The target is a bacterial acyl dehydratase.

Target sequence: MARPVLADLSVGAVVATGAVELDRARLVRYAGASGDFNPIHWDESFATGVGLPDVIAHGMLTMGSVVGVVADWAGDPGAVVAYQTRFTKPVPVPRDGTAVVEVSAAVGAIDADAGTVRVDLTVTHEGGKVLGRSQATVRLS

Starting nanobody, numbered sequentially along the chain: QLQLVESGGGLVQAGGSMRLSCAASRNIYDFLVGWHRQAPGKQRELVAKIIFDVTKYADSVKGRFTISRDNTKNTVYLQMNSLKVEDTAVYYCAAEDFSIRKEYWGQGTQVTVSS

Predicted structure:
Amino acid sequence: MARPVLADLSVGAVVATGAVELDRARLVRYAGASGDFNPIHWDESFATGVGLPDVIAHGMLTMGSVVGVVADWAGDPGAVVAYQTRFTKPVPVPRDGTAVVEVSAAVGAIDADAGTVRVDLTVTHEGGKVLGRSQATVRLS
Amino acid sequence: QLQLVESGGGLVQAGGSMRLSCAASRNIYDFLVGWHRQAPGKQRELVAKIIFDVTKYADSVKGRFTISRDNTKNTVYLQMNSLKVEDTAVYYCAAEDFSIRKEYWGQGTQVTVSS
């Protein structure tokens, strides 16, 4: 499988799309792995009691899963050398089924001297952005 | 570890507007943040609260007050419109970290509404 070639990229081009599926079991596994046991991520009664529409995905889980779309495109997780984003909206995760987070990655800038590309991500759930100013720097050479 | 600093209070005439700010010393996006007030001789009461982008209001301020946030500044705001003399109180910002069950309070800012 070929890795992307810097010289073939154009600013504005969509280079990757994907969907990340989050379910309650995944949130439980992430809580254990991360040590983040905030009950808004696993206790439905607590989450709704504080005014949330449902149990909410961990922001860092959403971010990490979304970056995976870029890493898969790059063919090497180590090629993603930087990522920044703002958390803007929570992702409610239903008891039955999944929350689907849609990802579109487009070239935002190319730095030929550094051998890197900035990829700008559009990250949505049910048509609304859940991450803002989401940018990954990918080393391709 | 978290410090909250309220600002924006003062004297305002009835019918006027005022915006309070609560600046946090670090990221509080997933904290439950609330504005509370205590009028002279009364118990402290919740005015408005926000977690992520979800807001709730006390009935006495619905339609007049708006809680909002700017996550780039770690700041939560209370926009107070159509102010009444009854809104006179010390306003406190509070933030609750559910992961460690800890609540943090600011020192308060006085709002005085004159007729």

All structures and changes in binding described here come from a model's predictions, not from measurements.

Q: In the binder, Tyr29 in CDR1 rests on target Phe87 and hydrogen-bonds to the backbone of Thr88 and Lys89, while Phe98 in CDR3 lies against target Pro39, Ile40, Phe46 and Val50. What does Tyr29Asn/Phe98Tyr do?

A: Predicted affinity falls sharply. The model cannot place the binder with confidence, so there are no new contacts to interpret, and neither mutation can be blamed alone.

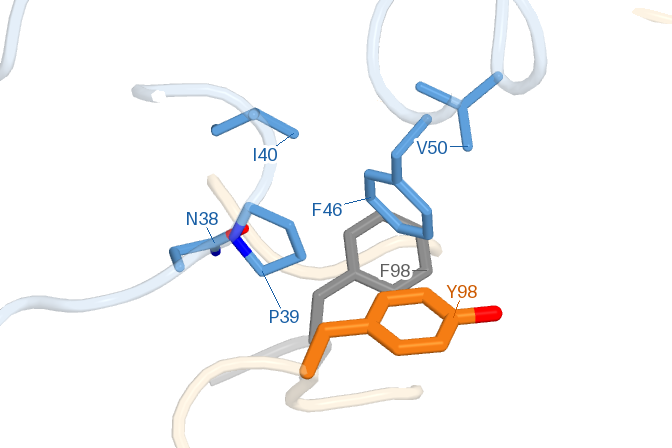
Phe98Tyr, with the old side chain in gray, the new one in orange, and target Asn38, Pro39, Ile40, Phe46 and Val50 in blue. These views use one predicted model apiece and draw its polar contacts as dashes; the description keeps to bonds found in a majority of the models.

Q: Back on the starting design, what if Phe98Trp enlarges the ring facing that same hydrophobic patch?

A: The modelled interface is about as good as before, and Phe98 stays. Tryptophan keeps the old contacts and adds target Asn38, while binder Ile51 loses target Leu52. The patch seems to tolerate a larger ring without rewarding it.

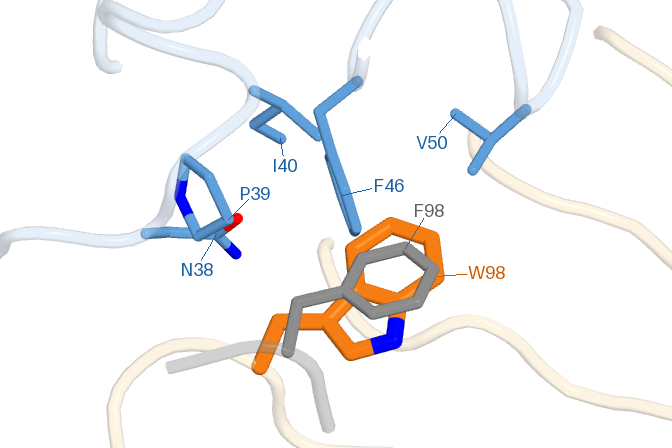
Phe98Trp beside target Asn38, Pro39, Ile40, Phe46 and Val50.

Q: Binder Asp30 only grazes target Asn38 and Ile40, whereas Phe52 in CDR2 touches target Ile40, Leu52, Ile56 and Pro90. How does Asp30His/Phe52Gln fare?

A: By the model, this variant is far less likely to bind. No reliable arrangement of the complex emerges, so the contacts cannot tell us why.

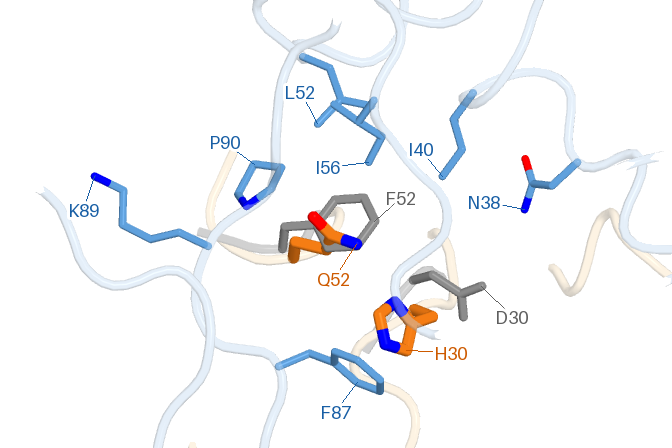
Asp30His/Phe52Gln with target Asn38, Ile40, Leu52, Ile56 and Pro90.

Q: Tyr29Ile/Leu32Glu replaces the binder's ring on target Phe87, along with a leucine that has no steady partner. What follows?

A: Predicted affinity hardly moves, and the pair is not kept. Ile29 still touches target Phe87 but lacks tyrosine's hydrogen bonds, and Glu32 brushes target Val50. Binder Asp30 gains hydrogen bonds to target Asn38 and His41, and binder Ile51 takes over from Phe52 against target Ile40. Gains and losses may cancel.

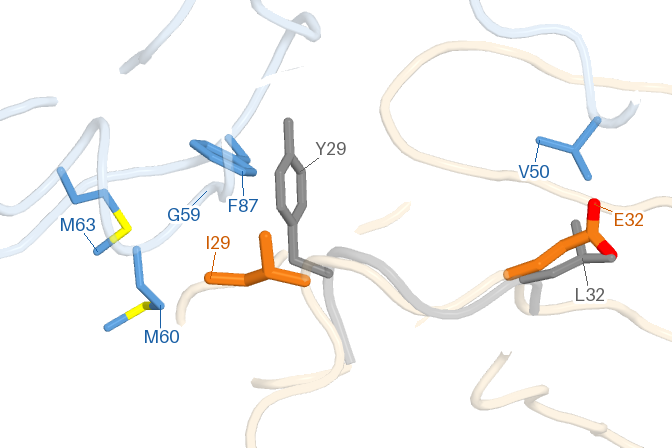
Tyr29Ile/Leu32Glu, with the old binder laid onto the new pose, near target Val50, Gly59, Met60, Met63 and Phe87.

Q: Binder Asp30 sits at the edge of target Asn38 and Ile40, and binder Ser99 leans on that same asparagine. What comes of Asp30Glu/Ser99Ala?

A: The modelled interface improves, making this the best design so far. Glu30 hydrogen-bonds to target His41, despite lying near the like charge of target Asp36, and Ala99 keeps serine's contact. Glutamate's longer reach is a plausible reason, though this round does not separate the two mutations.

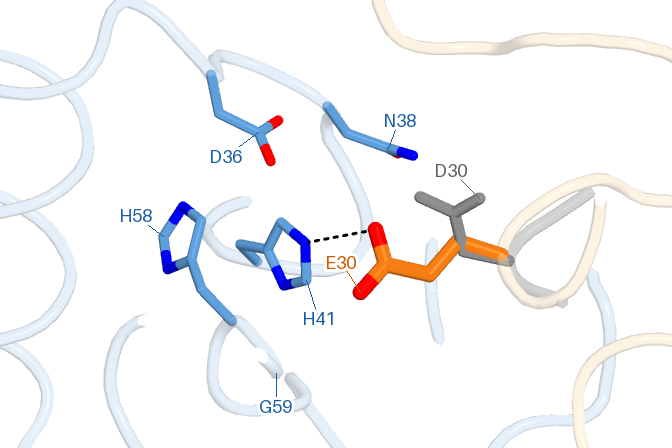
Asp30Glu among target Asp36, Asn38, His41, His58 and Gly59.

Q: What does Phe98Tyr do by itself, at the ring touching target Pro39, Ile40, Phe46 and Val50?

A: Predicted affinity falls. Tyr98 holds on to target Pro39 and Phe46 but loses Ile40 and Val50. Since the larger tryptophan is tolerated, the trouble is probably a polar hydroxyl in a greasy patch more than size.

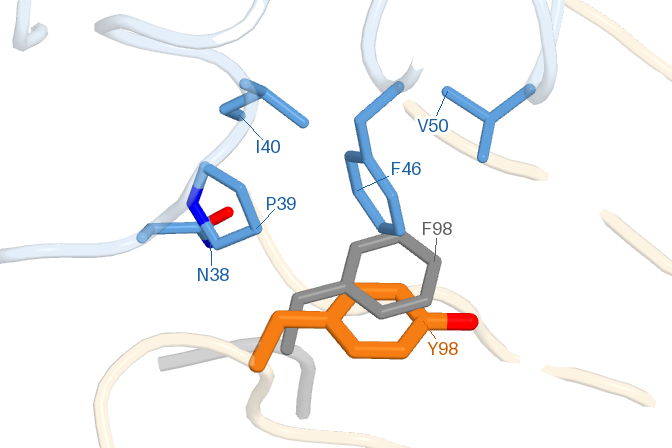
Phe98Tyr against target Pro39, Ile40, Phe46 and Val50.

Q: Binder Phe52 now touches target Ile40, Leu52 and Pro90. What happens when Phe52Thr puts a small polar residue there?

A: The design becomes more likely to bind, by the model, and Thr52 is carried forward. It touches only target Pro90, but other binder residues gain: Ile51 meets target Ile40, Phe98 reaches target Asn38, and the Glu30 backbone hydrogen-bonds to that asparagine. Removing the bulky ring may let all three loops settle better.

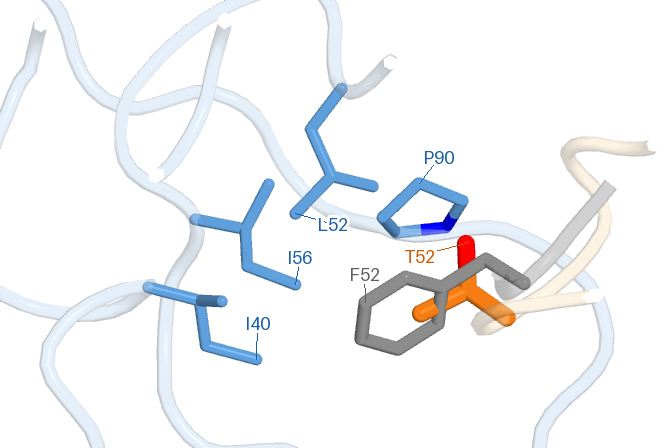
Phe52Thr near target Ile40, Leu52, Ile56 and Pro90.

Q: Ile100 in the binder's CDR3 makes no lasting contact with the target. Does Ile100Val matter?

A: Predicted affinity stays about level, and Ile100 remains. Valine makes no lasting contact either, which probably explains the indifference.

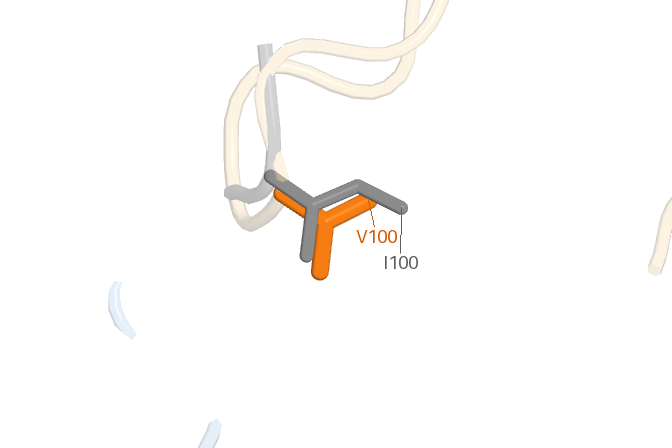
Ile100Val, with no target residue close enough to draw.

Q: Binder Glu30 lies near target Asp36, touches Ile40, and hydrogen-bonds with Asn38, His41 and the backbone of Gly59. What is the effect of Glu30His?

A: The modelled interface deteriorates badly. His30 rests against target Ile40 and His41 but makes none of those hydrogen bonds, and binder Phe98 loses target Asn38. The polar network appears to be worth much more than relief from the nearby negative charge.

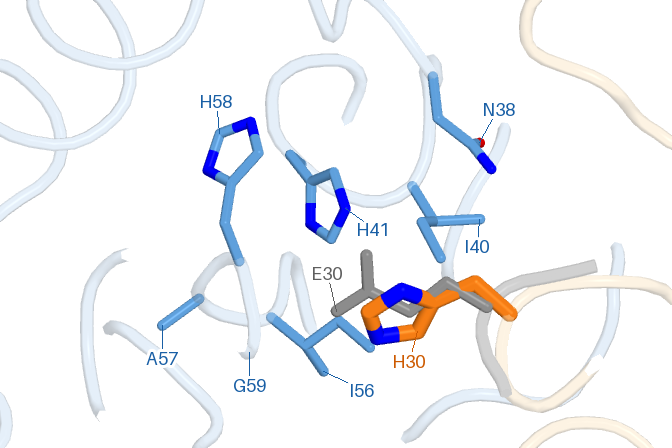
Glu30His among target Asn38, Ile40, His41 and Gly59.

Q: Binder Asp53 forms a salt bridge with target Lys89, and binder Ala99 touches target Asn38. How does Asp53Trp/Ala99Asn compare with the best design so far?

A: It is much less likely to bind, by the model. Yet Trp53 lies along target Phe87, Thr88 and Lys89, Asn99 touches target Phe37 and Asn38, and both hydrogen-bond to the target's backbone. The salt bridge is gone, as is binder Tyr29's hydrogen bond to target Lys89. Those losses may outweigh the added contacts, but either mutation could be responsible.

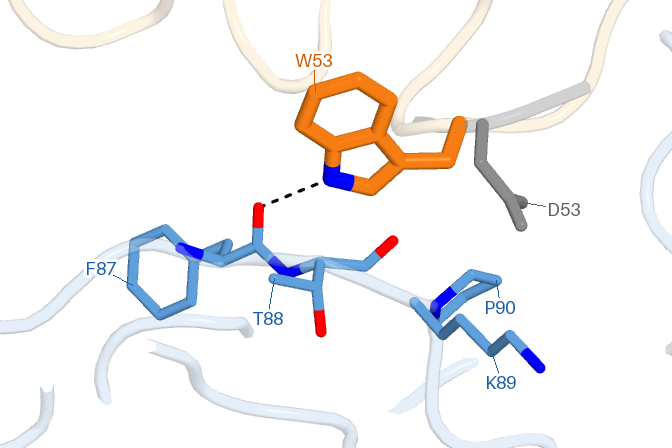
Asp53Trp beside target Phe87, Thr88, Lys89 and Pro90.

Q: Binder Ile51 sits against target Ile40 and Leu52. What if Ile51Leu moves its branch point?

A: There is little change in predicted affinity, so Ile51 stays. Leucine keeps target Leu52 and trades Ile40 for Val50, while binder Phe98 picks up target Ile40. This looks like an even exchange of hydrophobic contacts.

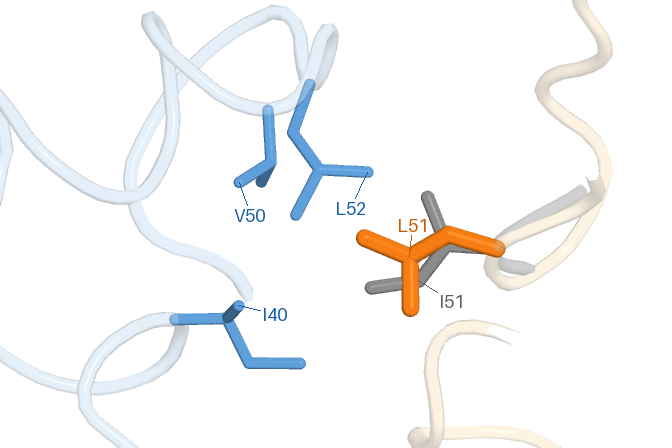
Ile51Leu with target Ile40, Val50 and Leu52.

Q: Glu30Ile puts a hydrocarbon side chain where the binder hydrogen-bonds to target Asn38, His41 and Gly59. How does the model respond?

A: Predicted affinity drops. Ile30 touches only target Ile40, and contacts elsewhere disappear, including binder Val54 with target Gly51 and the hydrogen bond from binder Asn71 to target Phe87. As with histidine, losing glutamate's hydrogen bonds is the likely cost.

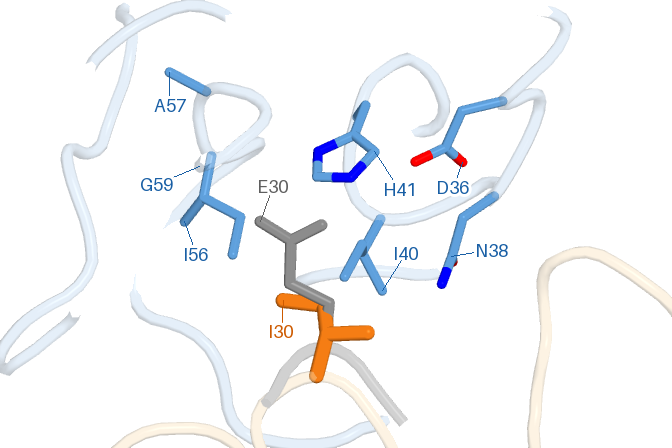
Glu30Ile near target Asp36, Asn38, Ile40, His41 and Gly59.

Q: Binder Thr52 touches just target Pro90. What does Thr52Ile bring?

A: The modelled interface deteriorates. Ile52 adds target Leu52 and Ile56, but binder Ile51 loses target Ile40, binder Phe98 loses target Asn38, and binder Tyr29 loses its hydrogen bond to target Lys89. As with phenylalanine, extra bulk here seems to buy local contact at the expense of the wider fit.

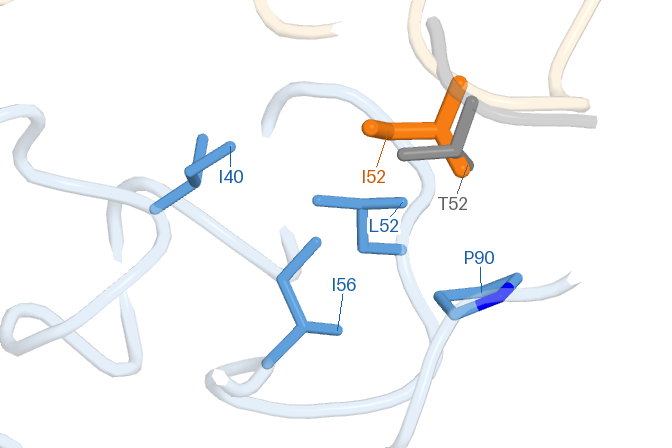
Thr52Ile beside target Ile40, Leu52, Ile56 and Pro90.

Q: Binder Tyr29 rests on target Phe87 and hydrogen-bonds to the backbone of Lys89. What about Tyr29Trp?

A: Predicted affinity rises, and Trp29 joins the best design so far. The hydrogen bond goes, but the indole spreads across target Phe87, Thr88, Lys89 and Pro90. The broader packing probably more than repays that loss.

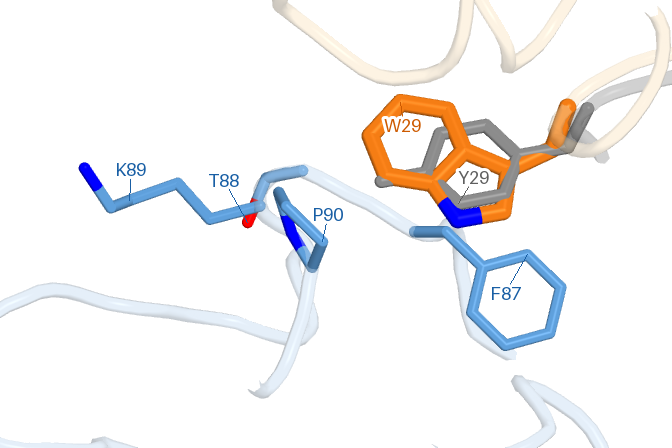
Tyr29Trp against target Phe87, Thr88, Lys89 and Pro90.

Q: With binder Thr52 on target Pro90 and binder Ala99 on target Asn38, where does Thr52Leu/Ala99Glu lead?

A: By the model, binding becomes far less likely. The new leucine adds target Leu52 and Ile56, while binder Ile51 loses target Ile40 and binder Glu30 loses its backbone hydrogen bond to target Asn38. Glu99 still touches that asparagine but brings negative charge near target Asp36. Crowding and repulsion may both contribute, and this round cannot tell them apart.

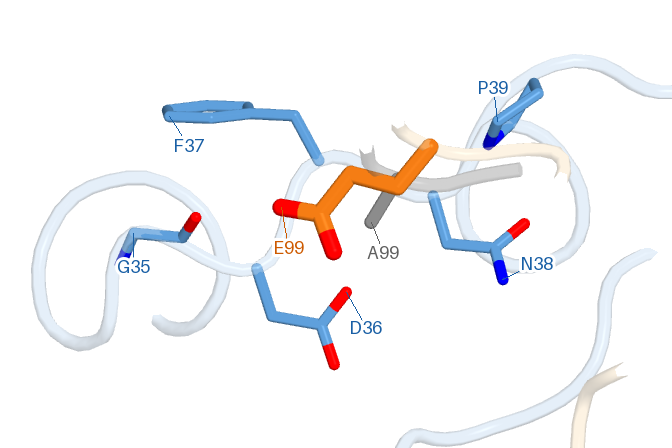
Ala99Glu near target Gly35, Asp36, Phe37, Asn38 and Pro39.

The best design overall carries Tyr29Trp/Asp30Glu/Phe52Thr/Ser99Ala. Its interface is predicted with confidence, and by the model it is far more likely to bind than the starting nanobody.

Final sequence: QLQLVESGGGLVQAGGSMRLSCAASRNIWEFLVGWHRQAPGKQRELVAKIITDVTKYADSVKGRFTISRDNTKNTVYLQMNSLKVEDTAVYYCAAEDFAIRKEYWGQGTQVTVSS

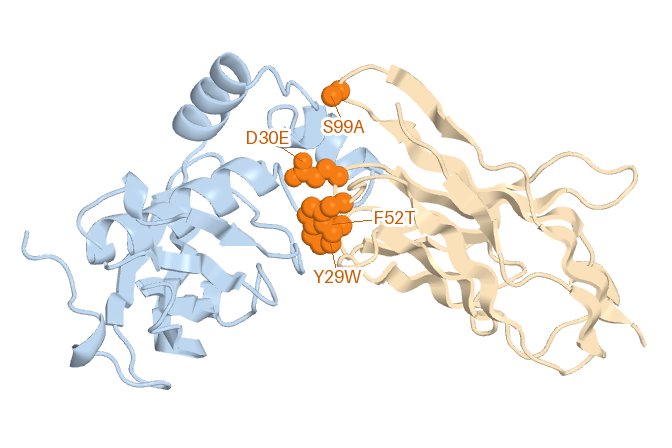
The whole final complex, with the target in pale blue, the binder in pale orange and the side chains that differ from the start as orange spheres.

Against this target, the predictions favor two aromatic anchors and a polar one. At binder position 29, they prefer a broad tryptophan covering target Phe87 through Pro90. At position 98, phenylalanine or tryptophan suits the hydrophobic patch around target Pro39, Phe46 and Val50. At position 30, they favor glutamate, hydrogen-bonded to target Asn38, His41 and Gly59, over histidine or isoleucine.

Around these anchors, the model prefers a small threonine at binder position 52, against target Pro90, and accepts isoleucine or leucine at 51. Binder Ala99 fits against target Asn38, although its own contribution is never isolated. Binder Val54, Asn71 and Thr72 meet target Gly51, Phe87 and Arg86 respectively, and remain untested.

The predictions argue against a hydroxyl on the ring at binder position 98 and against larger hydrophobic residues at 52, even when they add contacts. On the weaker evidence of paired mutations, they also discourage a negative charge at 99 and giving up binder Asp53, which can pair with target Lys89.